Q: What surface of the target does this antibody Fv cover?

A: The target is a DUF721 domain-containing protein from Sagittula. The Fv covers a short helix, a neighbouring strand and the loops around them, with CDR-H3 running along the strand and the VL loops alongside. Every structure and binding outcome here is a computational estimate, and none has been measured.

Q: Here are the sequences, numbered sequentially along each chain.

Target: MDVSAATTMPDLRPSRLARQVRQDLWRALKSVKGFSPVVQIDFTAEGLTVTAGGRVEGRVPHGLESRIQEVLDDPARRLRWANCARRDR

Starting design: VH: EVQLVESGGGLVQPGGSLRLSCVASGLSLDDLDMSWVRQAPGKGLEWVSAISGSSGSTYYSDSVKGRFTISRDSSMNTLYLQMDSLRVEDTAVYFCARDPYLSDEGIYIRPLGFDYWGQGTLVTVSS VL: QSVVTQPPSVSAAPGQKVTISCSGGSFKIGEFHVSWYQQLPGTAPKLLIYDNDERPSGIPDRFSGSKSGTSATLDITGLQTGDEADYYCGTYDFIKSQYVFGGGTKLTVL

Folding the sequences together gives this model.
């Protein structure tokens, strides 16, 4: 990845979570030329670590990491992701 | 096309050494977790060692810790297993294997189910 | 011997269903994420199931996994002669930072 940020999530279905995060990154960063989203999920003893970001054409724009972090930290997005990726439903 | 090809197996006496190689093509090893897994003739799978793609940290099963060393050479796109102080119970086919990578573009899920395996290289430790 | 236990063998006729179990003694399988592998004779293992019940692309839905309490299961329905293989479960031990395979199960299709 040329740029990335990370967050933690509860124990969720990782493929569903990753698709939700990738879609929201793509939507939030449409203005970034050549942005190709990448999402990595790591299992931990307590849940998941989500590392999200991507590749960009040319120079990484100033503040792009902070924009990615804002997507990952947005409570409304996080709630939608958790609901979509719940294991028992 | 992704391929993992092991080499360096052979016959060695107890106490001897071998270095196994796993050459990757169609992917870069730089950011991927990689493992060595072995299978003694007629026996089950045994995980041996791993190297973290992101941190370069190394991990070993209790049976090989202190005797085996996993490493990687990014310029050669090659994973290595240095095996020292070999014992008869180390006799096995040795596979290299990749930590899983979902087929969806841009999605990576770790840890571990190994989704790509080489075809293995045989190590025989015998007097 | 693996601390993760599987039956040594199972058998059934073509078209039938088999269930293969995976359990840990003092190692609690139910607290970890389980993967399943198929190893056809003379070949390298192939990933069938990860994260207890997820199928990688290209694995048909007649292979299914589940986890309950201290055990995991692999179900194979609509058995075909090509399913005759060794099957392994595997899980990551986050405390030891080690991966562990089950002892393996030989499936015979009669």
């Amino acid at each position: 990845m040329d740029v990335s940020a990370a967050t933690t999530m509860p124990d969720l279905r990782p493929s569903r979570l990753a698709r939700q995060v990738r879609q929201d990154l793509w939507r939030a960063l449409k203005s970034v030329k050549g942005f190709s989203p990448v999402v990595q999920i790591d299992f931990t003893a307590e849940g998941l670590t989500v590392t999200a970001g991507g590749r960009v054409e040319g120079r990484v724009p100033h503040g792009l990491e902070s924009r990615i972090q804002e997507v990952l930290d947005d409570p409304a997005r996080r709630l939608r992701w958790a609901n979509c990726a719940r294991r028992d439903r | 096309e992704v391929q993992l090809v092991e080499s360096g197996g052979g016959l060695v006496q107890p106490g001897g050494s071998l270095r196994l190689s796993c050459v990757a093509s169609g992917l870069s090893l730089d950011d991927l977790d990689m493992s060595w897994v072995r299978q003694a003739p007629g026996k089950g799978l045994e995980w041996v060692s791993a190297i973290s793609g992101s941190s370069g940290s190394t991990y070993y099963s209790d049976s090989v810790k202190g005797r085996f060393t996993i490493s990687r050479d990014s310029s050669m796109n090659t994973l290595y297993l240095q095996m020292d102080s070999l014992r008869v119970e180390d006799t096995a086919v040795y596979f290299c294997a990749r930590d899983p990578y979902l087929s969806d573009e841009g999605i990576y899920i770790r840890p571990l189910g190994f989704d790509y395996w080489g075809q293995g290289t045989l190590v025989t430790v015998s007097s | 011997q693996s601390v993760v236990t599987q039956p040594p063998s199972v058998s059934a006729a073509p078209g039938q269903k088999v269930t293969i179990s995976c359990s840990g003694g003092s190692f609690k399988i139910g607290e970890f994420h389980v993967s399943w592998y198929q190893q056809l004779p003379g070949t390298a293992p192939k990933l069938l199931i990860y994260d207890n019940d997820e199928r990688p692309s290209g694995i048909p839905d007649r292979f299914s996994g589940s986890k309950s309490g201290t055990s995991a299961t692999l179900d194979i329905t609509g058995l075909q002669t090509g399913d005759e293989a060794d099957y392994y479960c595997g899980t990551y031990d986050f405390i030891k930072s080690q991966y562990v395979f089950g002892g393996g199960t030989k499936l015979t299709v009669l």

The first mutant is VH I109->T, where the isoleucine rests against target P14, S15, I41 and F43. Does it disrupt association?

A: Yes, association is predicted to be severely disrupted, and no reliable pose emerges. Threonine is smaller and polar, so it probably fills this largely nonpolar spot between helix and strand poorly. The starting design remains the working design.

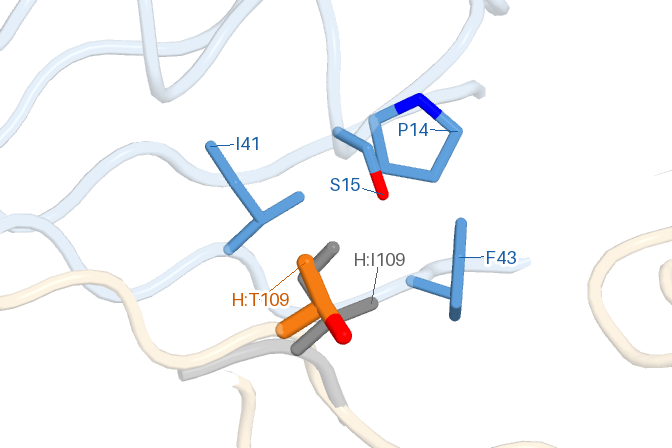
VH I109->T beside target P14, S15, I41 and F43, with the old side chain gray, the new one orange and the target's residues blue. The close-ups each come from a single predicted structure, whose polar contacts are dashed; the discussion ignores those that don't recur across predictions.

Q: Next, VH I109->W comes with VL D51->W. That CDR-L2 aspartate touches target P14 and F43 and forms a salt bridge with R87. Does the pair weaken binding?

A: Yes, predicted binding falls sharply, again without a trustworthy pose. The tryptophans may be too bulky, and one removes the charge that pairs with target R87, but their effects can't be separated. Both are dropped.

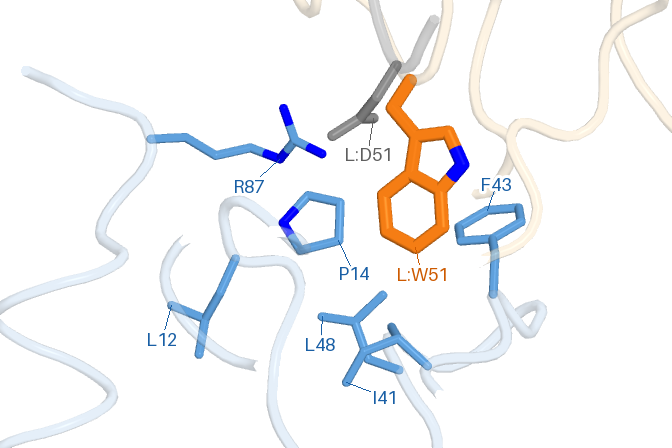
VL D51->W among target residues including P14, F43 and R87.

Q: VL I29->F changes a CDR-L1 residue with no steady target contact. Would this mutant outcompete the working design?

A: Plausibly not; they look evenly matched in the predictions. The phenylalanine doesn't engage the target either, which likely explains the tie. The working design stays as it is.

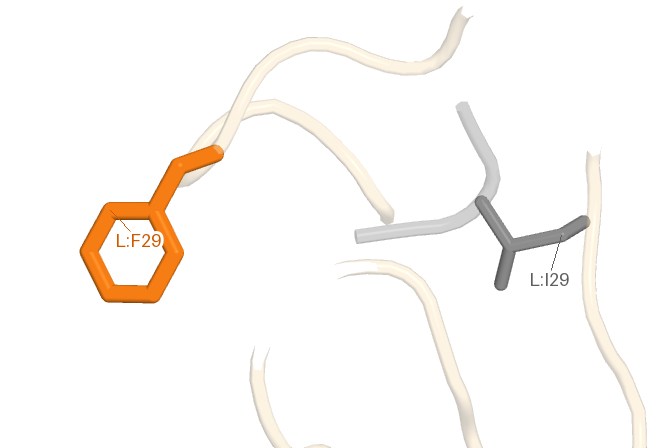
VL I29->F, with the old binder laid onto the new pose and no target residue near enough to draw.

Q: Now take VL D51->N, N52->V and F94->I together. D51 holds that salt bridge, N52 only grazes target R87, and F94 in CDR-L3 lies against target F43, T44 and A45. How does affinity change?

A: The prediction is that it drops. None of the new residues keeps a steady contact, and the pose shifts. VH L102 leaves target S15, while VH E105 and R110 lose hydrogen bonds to target R22 and Q40. Removing a charge and an aromatic ring may loosen VL's hold, though no single edit can be blamed. None is kept.

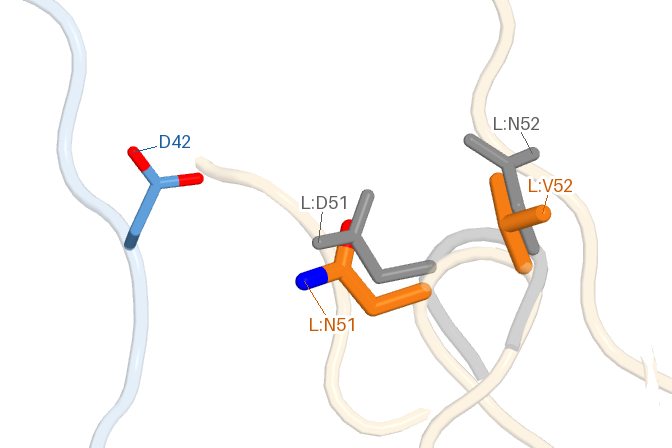
VL D51->N and N52->V near target D42, with the old binder laid onto the new pose.

Q: VH L112->M, VL I29->F and VL I95->R all replace residues without steady target contacts. Tell me plainly whether they help or harm binding.

A: They help, by a large predicted margin, and this mutant becomes the working design. VH M112 now lies against target F43, while VL F29 and R95 make no steady contact. VH Y101 gains packing on target Q40 and hydrogen bonds to Q40 and D42. In exchange, VH L102 leaves target S15, and VH R110 loses its hydrogen bond to Q40 and its backbone bond to F43. Flexible methionine may suit the F43 ring, but the credit belongs to the set, in which only VL I29->F has appeared alone, to no clear effect.

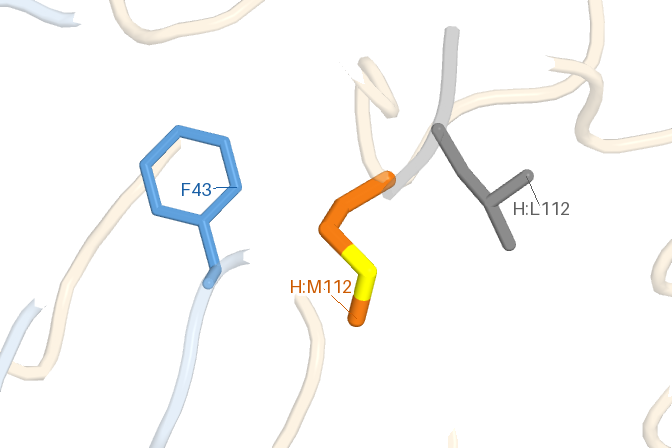
VH L112->M beside target F43.

Q: VH Y101 now packs against and hydrogen-bonds to target Q40 and D42. Does VH Y101->L disrupt association?

A: Yes, association is expected to suffer. Leucine still touches target Q40, but both hydrogen bonds and the D42 contact go. This polar patch probably favors tyrosine's reach and hydroxyl, so the tyrosine stays.

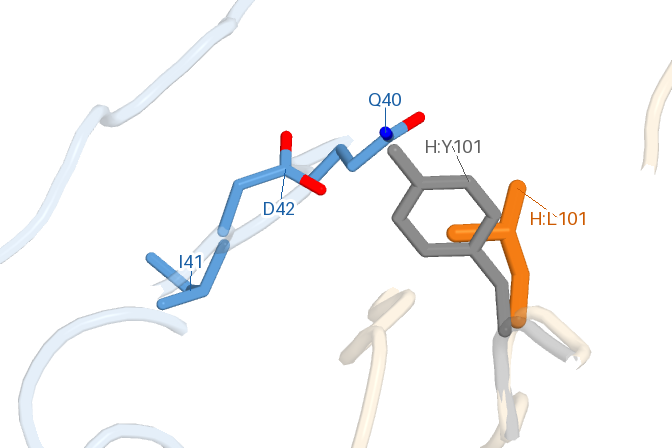
VH Y101->L beside target Q40, I41 and D42.

Q: Consider VH Y108->I with VL H33->F. Y108 rests on target V38 and Q40 and pairs its backbone with V39 and I41. H33 hydrogen-bonds to target D11 and touches F43. Do these edits weaken binding?

A: Yes, greatly in the model, which finds no dependable pose. Isoleucine lacks tyrosine's flat ring, and phenylalanine can't supply histidine's hydrogen bond. Either loss could matter, and neither edit is kept.

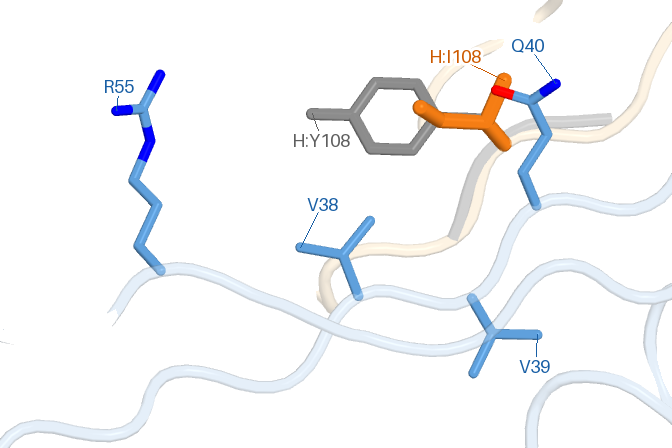
VH Y108->I beside target V38, V39, Q40 and R55.

Q: VH Y101->G removes the side chain that meets target Q40 and D42. Would this mutant outcompete the working design?

A: No, it is predicted to lose badly. Glycine makes no steady contact, VH M112 leaves target F43, and VL F94 leaves A45. VH D104 gains a salt bridge to target R22, and VH R110 touches Q40 and regains its backbone bond to F43, but these evidently don't compensate. The tyrosine may also steady the loop, and it is retained.

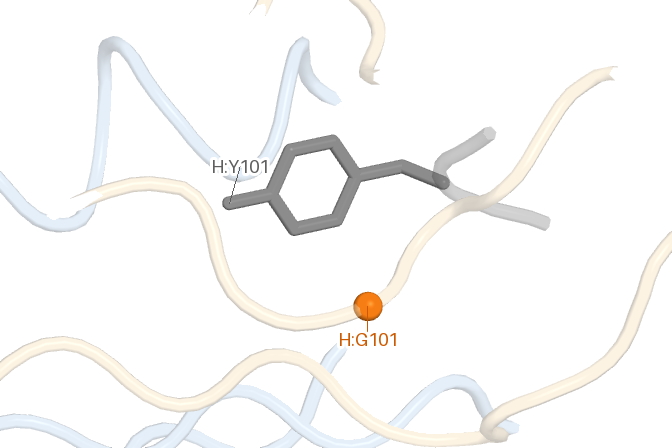
VH Y101->G, with the old binder laid onto the new pose and no target residue close enough to show.

Q: In the working design, VH I109 touches target P14, S15 and I41. How does VH I109->L change affinity?

A: It lowers predicted affinity steeply and is discarded. Leucine touches the same residues, and the only contact lost is between VL D51 and target F43, which hardly explains so large a fall. Taken with threonine, this suggests the site needs both isoleucine's branching and its nonpolar bulk.

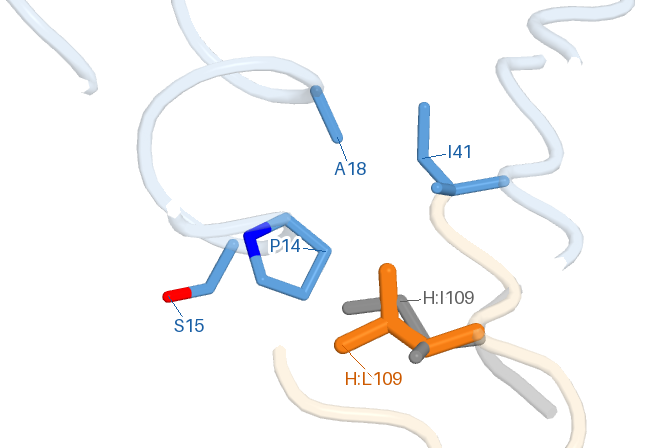
VH I109->L beside target P14, S15, A18 and I41.

Q: Now take VH Y108->I alone, at the residue lying along target V38 to I41. Does it help or harm?

A: It harms computed binding heavily, so Y108 stays. Isoleucine keeps the same packing partners and backbone bonds, but VH Y101 loses its hydrogen bond to target Q40. The ring may cover the strand better and help position Q40. This edit could account for the earlier pair's loss, leaving the effect of VL H33->F unknown.

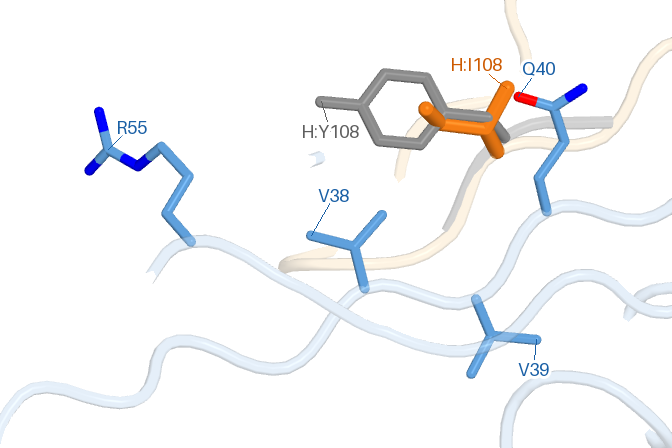
VH Y108->I as a single edit, beside target V38, V39, Q40 and R55.

Q: VH I107 sits against A18, R19 and R22 on the target helix, and VL D51 meets P14, F43 and R87. Does VH I107->W with VL D51->V disrupt association?

A: Yes, the modelled association is badly disrupted, with no credible pose. Tryptophan may crowd the helix, and valine cannot form the salt bridge. Either could be responsible, and both are set aside.

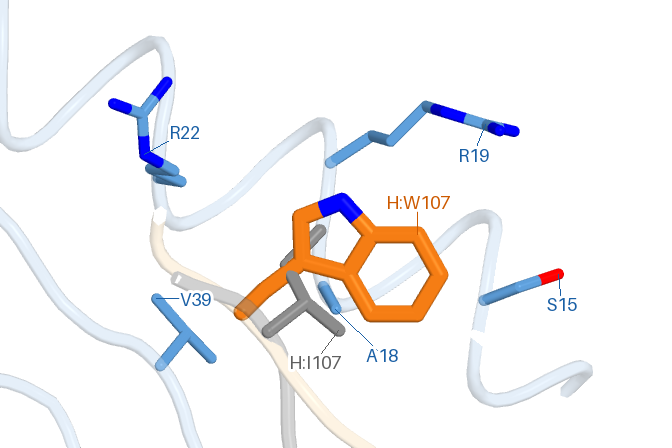
VH I107->W beside target residues including A18, R19 and R22.

Q: VH Y101->S alters the partner of target Q40 and D42, and VL G30->L alters a residue that just brushes D11. Does this combination weaken binding?

A: Yes, a large loss is predicted, and neither edit carries forward. Serine makes no steady contact, while the leucine settles against target D11. VH I109, P111 and the R110 backbone pick up target F43, but VH M112 loses it and VL F94 leaves A45. The resemblance to the glycine mutant suggests that serine's hydroxyl can't reach far enough, though the leucine may contribute.

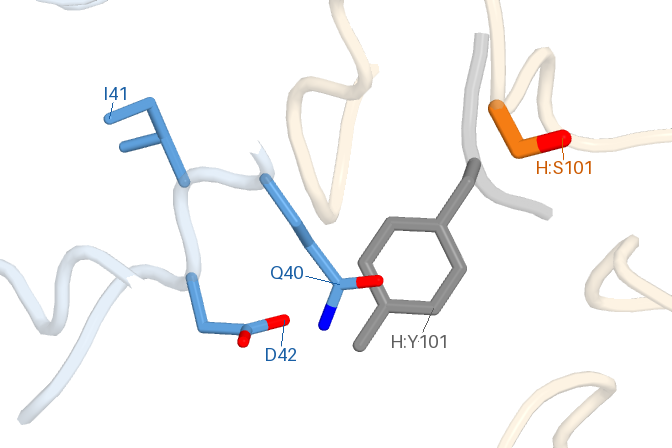
VH Y101->S beside target Q40, I41 and D42.

Q: VH G113, in CDR-H3, has no steady target contact. Would VH G113->A outcompete the working design?

A: Yes, the predictions say it would, and it becomes the working design. Alanine makes no steady contact either, so contacts don't explain the gain. Its methyl group may restrict the backbone and favor the loop's bound shape.

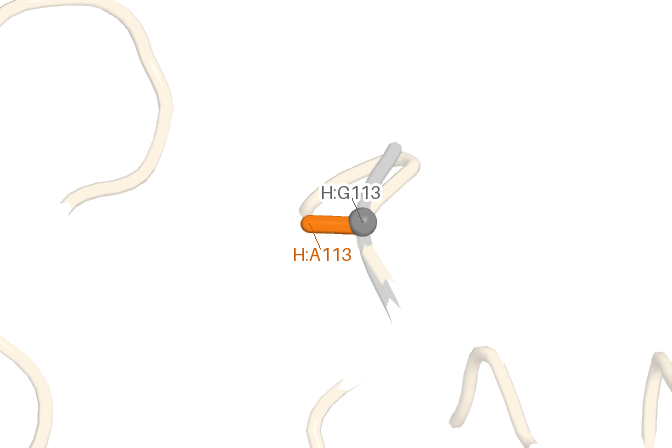
VH G113->A, with no target residue near enough to draw.

Q: VH P111 only skims target F43. How does VH P111->D change affinity?

A: Expected affinity falls a long way, so proline stays. Aspartate also just skims F43, but VH Y101 loses its packing and hydrogen bond with target D42. Proline's rigidity probably shapes the loop, and a negative charge may be unwelcome near this acidic part of the strand.

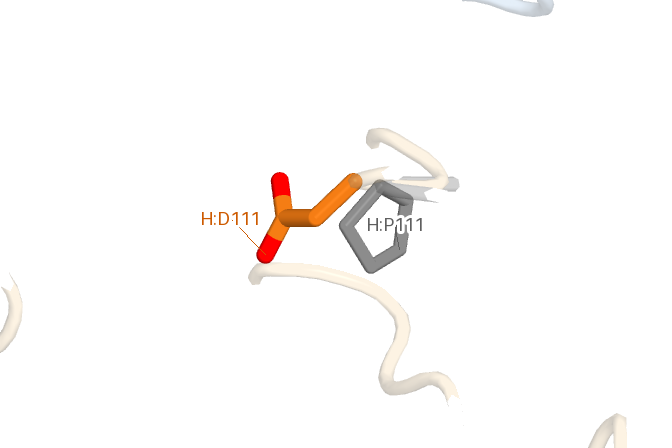
VH P111->D, with no target residue close enough to show.

Q: VL K28->G and V34->A both change CDR-L1 residues without steady target contacts. Plainly, do they help or harm?

A: They help predicted binding, and both join the working design. Neither new residue holds a target contact, so the cause is unclear. Smaller side chains might let CDR-L1 settle differently, but neither edit can be credited alone.

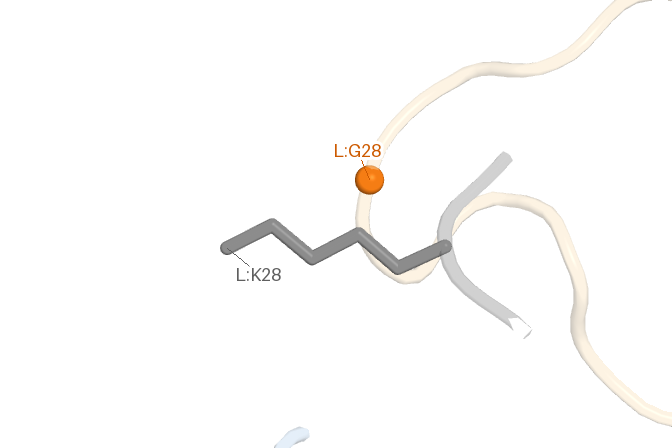
VL K28->G, with no target residue near enough to draw.

Q: Which design is best overall?

A: That last mutant, which is predicted to bind far better than the start and has a confidently modelled interface. It carries VH L112->M and G113->A, plus VL K28->G, I29->F, V34->A and I95->R.

Final design: VH: EVQLVESGGGLVQPGGSLRLSCVASGLSLDDLDMSWVRQAPGKGLEWVSAISGSSGSTYYSDSVKGRFTISRDSSMNTLYLQMDSLRVEDTAVYFCARDPYLSDEGIYIRPMAFDYWGQGTLVTVSS VL: QSVVTQPPSVSAAPGQKVTISCSGGSFGFGEFHASWYQQLPGTAPKLLIYDNDERPSGIPDRFSGSKSGTSATLDITGLQTGDEADYYCGTYDFRKSQYVFGGGTKLTVL

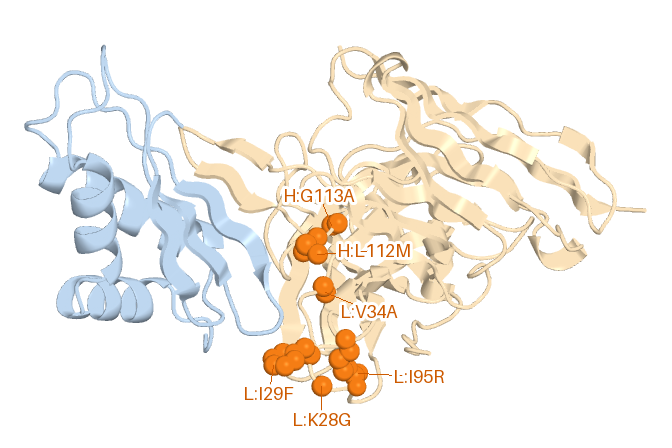
The whole final complex, with the target pale blue, the binder pale orange and the side chains that differ from the start as orange spheres.

Q: So what does this target want from a binder?

A: The predictions favor a CDR-H3 that pairs its backbone with target V39 and I41, through VH G106, Y108 and R110. Along that strand, they favor tyrosine at VH 108 over V38 and Q40, and tyrosine at VH 101 reaching Q40 and D42, with VH R110 forming a salt bridge to D42. Against the helix, they favor isoleucine at VH 109, and the best design keeps another at VH 107.

In that design, target F43 is surrounded by VH M112 and VL F32, H33, D51 and F94. Acidic VL residues meet the target's arginines, D51 pairing with R87, and D53 and E54 with R13.

The predictions argue against replacing either tyrosine with a smaller residue, swapping VH I109 even for leucine, or trading VH P111 for aspartate. Every mutant lacking VL D51 also fares worse, though always alongside other edits. The modelled gains come from leaving the main contacts in place and adjusting nearby loop positions that had no steady hold on the target.